The target is an Acidobacteriota protein containing an alkyl hydroperoxide reductase subunit C/thiol specific antioxidant domain.

Target sequence: MKAAQRRSVIGVALLGAAALMGYAYYLSLTPATHPDHDHGILNLDAGGRLVVETRDGKGRNLVGKPGHVLVLHFFSTTAPEAASELRSLFAFQERTKSDTSAELVLIAKDPDFATLDAWLSQNGLVPPVPSSLVLDPTGDATTKLNSKRPVETMFFTPEGKLASQAHGRLDWELSAAARIREAAGGATIE

Starting minibinder: MLLKLTREEPYRGIARELGAAASGEPYDYDAIEILYRIAKEDFPEDADALEENRRKNMRYLRR

The two are predicted to dock like this:
């Protein structure tokens, strides 16, 4: 190993106290083994139509496209965490709206835009990119993409392959950016 | 640009999630793994140290 490791890297990433606290926490929670659900590899280009409802009524087919990471954020206005998560997401969206390397599509599991808009107003949520809000009222896209949580975020490569997903809370400042970068292939570092 | 993190940003993200885990708060296991990969990619001279750090910190975390 090169001993030229940076002090800030070692200090931040090697927080020995955090590792020891994580170990102690693990011992206090040593539960029975839980099999994680494997959602499999999903592919937007797998020949299926994944159409979501848009405000203009034209609909949008969710497909992979060159040079773009597609981020699908599923939510329901009835989920208790939805408003706080969207607030964080909207802050991220505002900071990144001029960056064309990724696109956020916010898929409400609600029946219509009137319901969604009333809920947004009630929670003081103002979308920075209103056209990013779409609906899946029949649950077709939800079912085809195997979205099983009330709030869930899926990151797709430009080829339309699922790169990662997060259930519920996501750190939209750093973790979302990291996931988008990985979905873009990671190999292109500029 | 969204895809280019500064040198400190991956480590700050890792520390934030590890701190949440140590406090018993919700944390994003997959994001930690991704941030380590990005750090190794951007700073290959540190790859061995980062992998040792990842192994130590992630050993007892729950997926």

All structures and binding effects described here, however plausible, were predicted rather than measured.

The first mutant combined G24I and A31S, and it ranked better than the starting design. In the binder's second helix, A31 had rested against target S175, whereas serine formed a hydrogen bond to target R179. Loop residue G24 had no steady partner, but in the shifted pose both I24 and binder A20 lay against target R169. Either change could have helped. This mutant became the template, the best design so far and the basis for further changes.

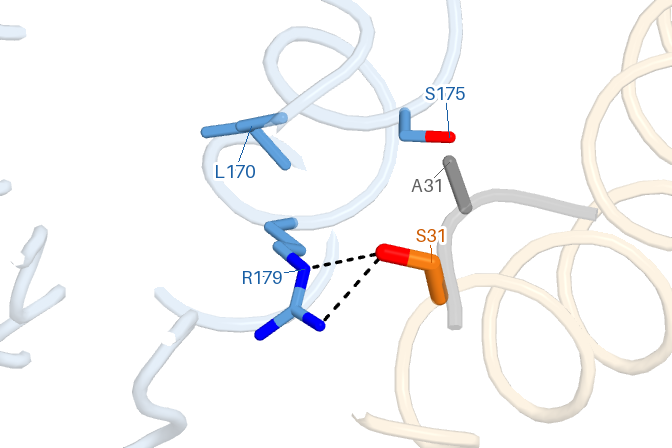
A31S, with the old side chain in gray, the new one in orange, and target L170, S175 and R179 in blue. Here and below, any dashes link polar atoms that lie close in one sampled model; only those that persist from model to model count as bonds in the text.

With L3K and E17P, predicted affinity was lower, and the template was kept. Binder L3 had touched target A177, while E17 in the first helix had made a salt bridge to target R169 and a hydrogen bond to target S175. The mutant could not be placed reliably. Lysine may suit a nonpolar contact poorly, and proline both removes the charge and tends to break helices.

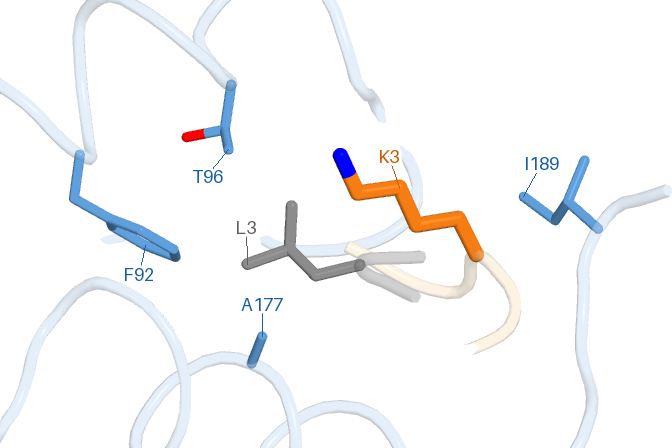
L3K, shown with target F92, T96, A177 and I189.

M1K alone improved the modelled interface and was carried forward. The binder's terminal methionine had only grazed target D99 and S101, and lysine found no lasting partner. The pose moved, bringing binder L2 against target F92 and taking binder A20 away from target R169, so the benefit was probably indirect.

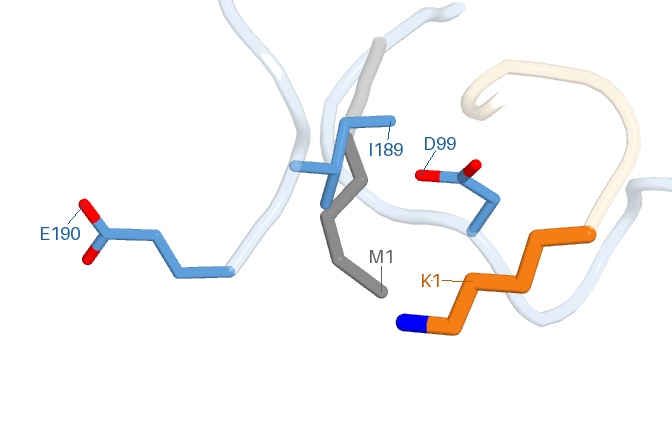
M1K with target D99, I189 and E190, the old binder overlaid on the new pose.

Pairing Y11E with D42E had a strongly negative predicted effect, and the mutant was set aside. Binder Y11 had made no steady contact, while D42 in the second helix had formed a salt bridge with target R181. No dependable pose emerged. Since glutamate preserves the charge at position 42, the old contacts offer little explanation.

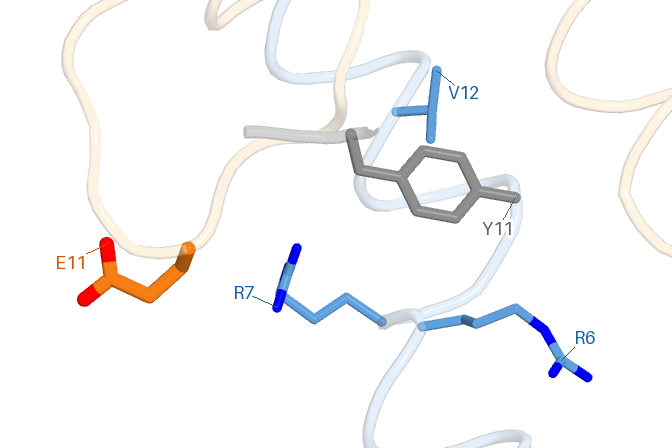
Y11E overlaid on the earlier pose, with target R6, R7 and V12.

The reversion S31A was predicted to bind far worse, so serine stayed. Alanine lacks the hydroxyl that had bonded to target R179, and the binder no longer had a reliable placement. This single change showed that S31 mattered in this template, probably through that hydrogen bond, although the starting design had managed with alanine.

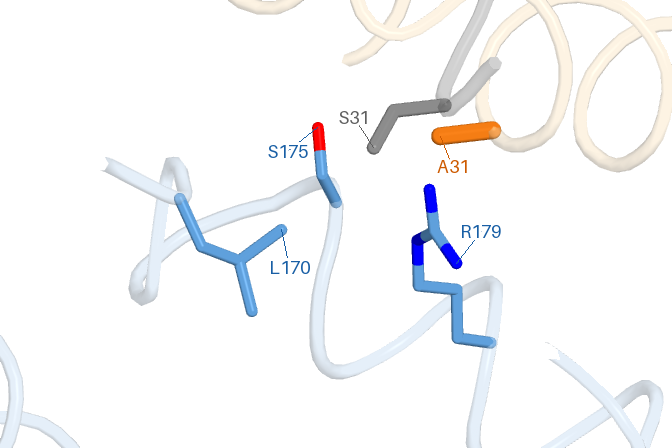
S31A beside target L170, S175 and R179.

P10L and N57K together ranked far better and entered the template. Neither position, in the binder's first and third helices respectively, held a steady target contact before or after. The pose shifted, however, and binder L5 settled against target A177 and A178, small nonpolar residues that suit leucine. Replacing proline may have steadied the first helix, but the contacts do not reveal which change was responsible.

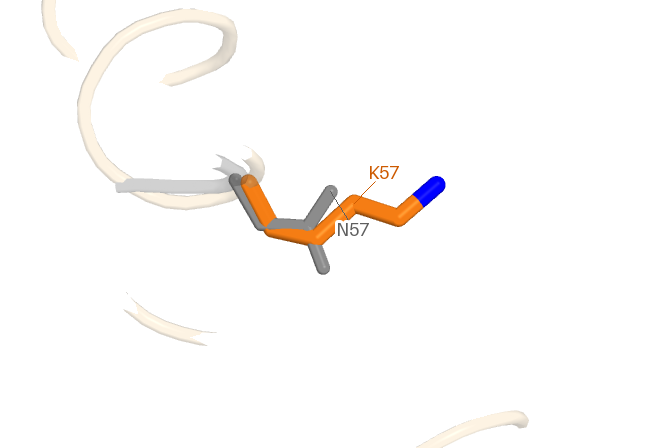
N57K, with the old binder overlaid on the new pose and no target residue near enough to draw.

The mutant carrying R12K and A20W had much lower predicted affinity and was dropped. Binder R12 had paired with target E173 and leaned on target L174, whereas lysine, in an altered pose, merely brushed target Y23. Tryptophan turned a marginal contact at position 20 into packing against target R169 and L170, while binder L3 left target S101. Lysine may not reproduce arginine's reach and geometry, or the bulky tryptophan may have displaced the binder.

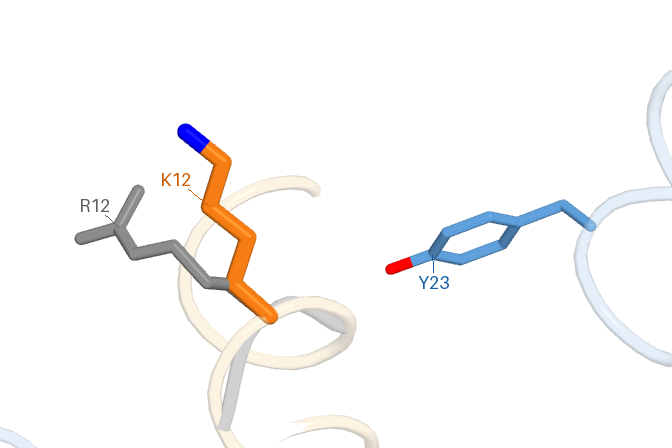
R12K with target Y23, the old binder overlaid on the new pose.

After E25Y and I34N, the modelled interface deteriorated sharply, and neither was kept. Binder E25 had no stable partner, but I34 in the second helix had nestled against target A178, R179 and E182. The mutant gave no trustworthy pose. Asparagine is the likelier culprit, because a polar amide is a poor substitute for isoleucine against alanine and the carbon stems of charged side chains.

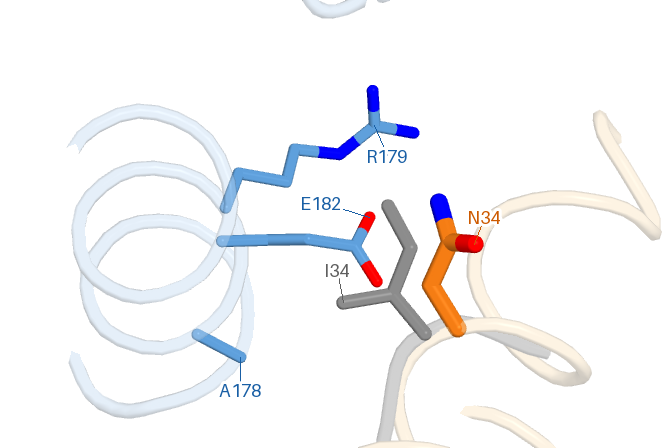
I34N overlaid on the earlier pose, with target A178, R179 and E182.

A mutant combining Y11E, I24G and D42E was predicted to bind better and became the template. Binder E42 kept the salt bridge to target R181 and also packed against it, plausibly thanks to its extra methylene. Position 11 still had no steady contact. Returning to G24 gave up the packing on target R169, and as the pose moved, binder E17 lost its hydrogen bond to target S175. Y11E and D42E had ranked far worse earlier, so their effect apparently depended on context, which now included P10L, N57K and I24G.

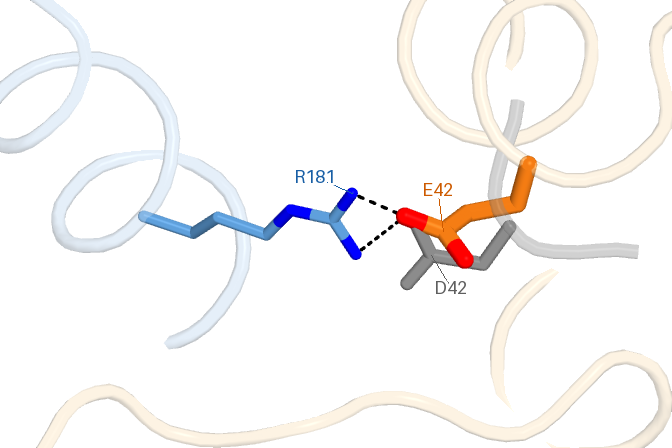
D42E next to target R181.

R16Y with R37E ranked far worse, leaving the template unchanged. Binder R16 had bridged target D171 and E173 while lying against L174, but tyrosine only packed against D171. Binder R37 had paired with target E182, and glutamate made no steady contact there. New contacts from binder E17 and S31 to target S175 seemingly could not offset the loss of two positive charges facing acidic residues.

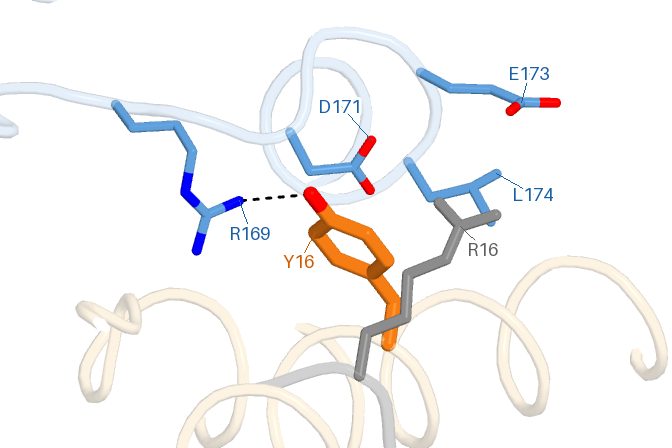
R16Y among target R169, D171, E173 and L174.

The predicted effect of E25R plus D28E was negative, and both were discarded. Binder position 25 had no lasting contact in either form. In the same loop, E28 retained the salt bridge that D28 had made to target R179 and added packing against target A166 in a shifted pose. These contacts do not explain the decline.

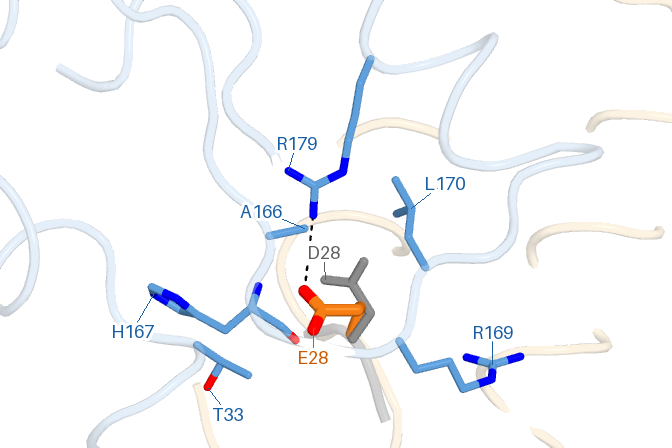
D28E with target T33, A166, H167, R169, L170 and R179.

Combining L3G, R37D and R62G made predicted affinity much lower, so the template stood. The pose moved, and binder position 3 exchanged faint contacts with target D99 and R181 for a backbone hydrogen bond to R181. Position 62 had no steady partner either way. D37 lost the arginine's salt bridge to target E182. Both mutants with an acid at position 37 thus fared badly, which suggests a preference for positive charge, though neither isolated that change.

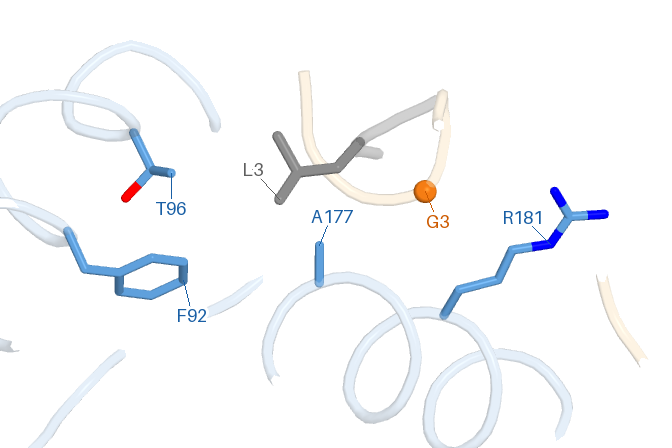
L3G near target F92, T96, A177 and R181.

The G13I, R16Y and S31L mutant was predicted to bind far worse and was not retained. It could not be positioned with confidence. The changes removed the binder groups that had formed salt bridges to target D171 and E173 and the hydrogen bond to target R179. Isoleucine may also have crowded target L174, which binder G13 had just skimmed.

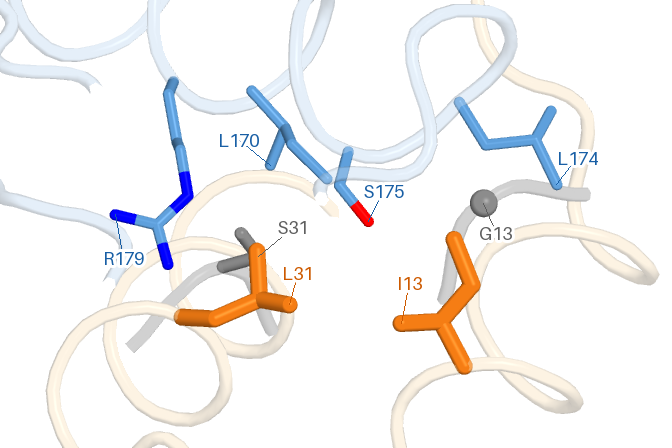
S31L and G13I with target L170, L174, S175 and R179.

On its own, P26E left predicted affinity about the same and was not adopted. The binder's loop proline had lightly touched target R169, and E26 made a backbone hydrogen bond to that residue as the pose adjusted. The added bond brought no evident net gain.

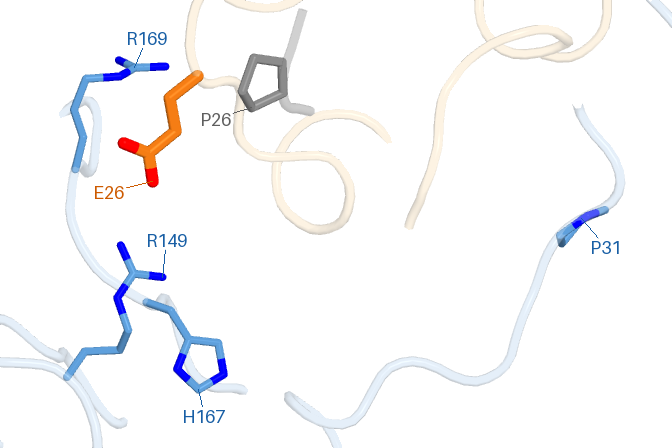
P26E alongside target P31, R149, H167 and R169.

When G24A, P26E and R62L were combined, the modelled interface deteriorated, and the template was retained. Binder positions 24 and 62 remained without steady contacts. E26 now formed a salt bridge to target R149, and binder E17 regained its bond to target S175. However, the shifted pose separated binder D28 from target R179 and binder I38 from target A178. The lost contacts may have been worth more than the new ones.

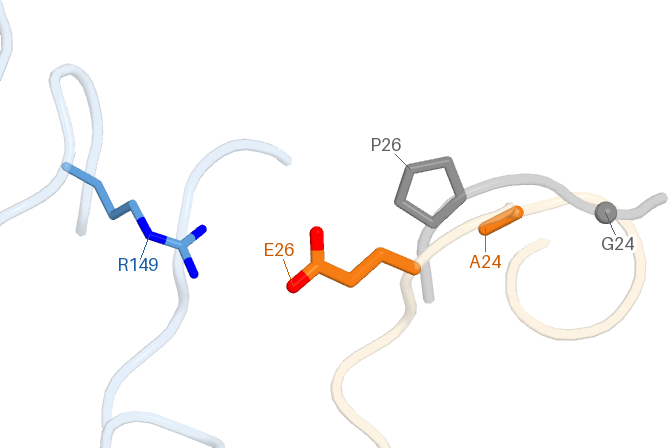
P26E and G24A with target R149, the old binder overlaid on the new pose.

R16F together with S31D ranked far worse and was rejected. No reliable pose was found. Phenylalanine cannot replace the salt bridges from binder R16 to target D171 and E173. Aspartate might in principle have paired with target R179, the partner of binder S31, but its own effect could not be separated from that of R16F.

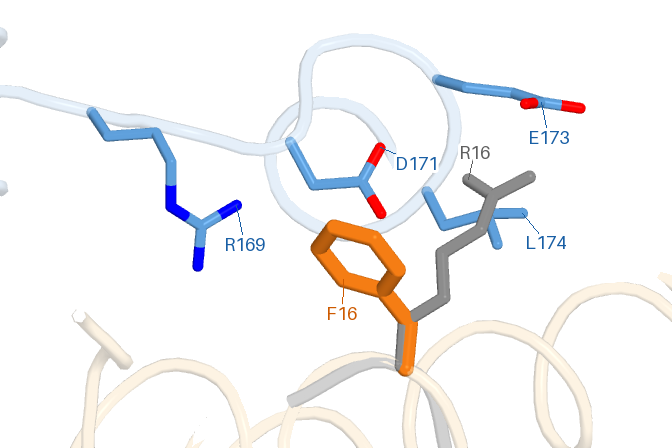
R16F overlaid on the earlier pose, with target R169, D171, E173 and L174.

The best design overall was the template produced by Y11E, I24G and D42E. It ranked far better than the start and had a confidently predicted interface. With position 24 back to glycine, its net changes were M1K, P10L, Y11E, A31S, D42E and N57K.

Final sequence: KLLKLTREELERGIARELGAAASGEPYDYDSIEILYRIAKEEFPEDADALEENRRKKMRYLRR

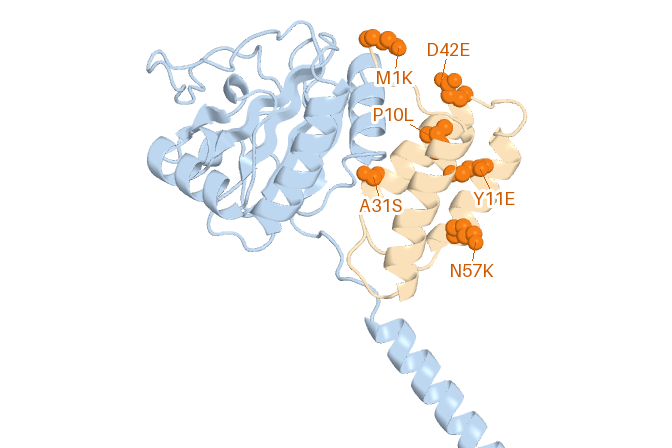
The final complex, with the target in pale blue, the binder in pale orange and side chains that differ from the start as orange spheres.

The predictions favor a binder that matches the charges along target R169 to E182 and covers the nonpolar surface between them. In the binder's first helix, that means arginines at 12 and 16 facing target E173, with R16 also reaching D171 and both joining binder E9 against target L174. Acidic binder residues at 17, 28 and 42 meet target R169, R179 and R181 respectively, while binder R37 meets target E182. Hydrophobic binder residues L5, I34, L35 and I38 gather around target A178. A small hydrogen-bonding serine at binder position 31, facing target R179, has the most direct support, since most other positions were changed only in combination or not at all.

The predictions disfavored mutants with aromatics at binder position 16, acids at 37, proline at 17, asparagine at 34, or lysine at 12 paired with tryptophan at 20. They favor preserving the central contacts over adding new ones through the loop at 24 to 28, and they leave room for gains at positions that do not steadily touch the target.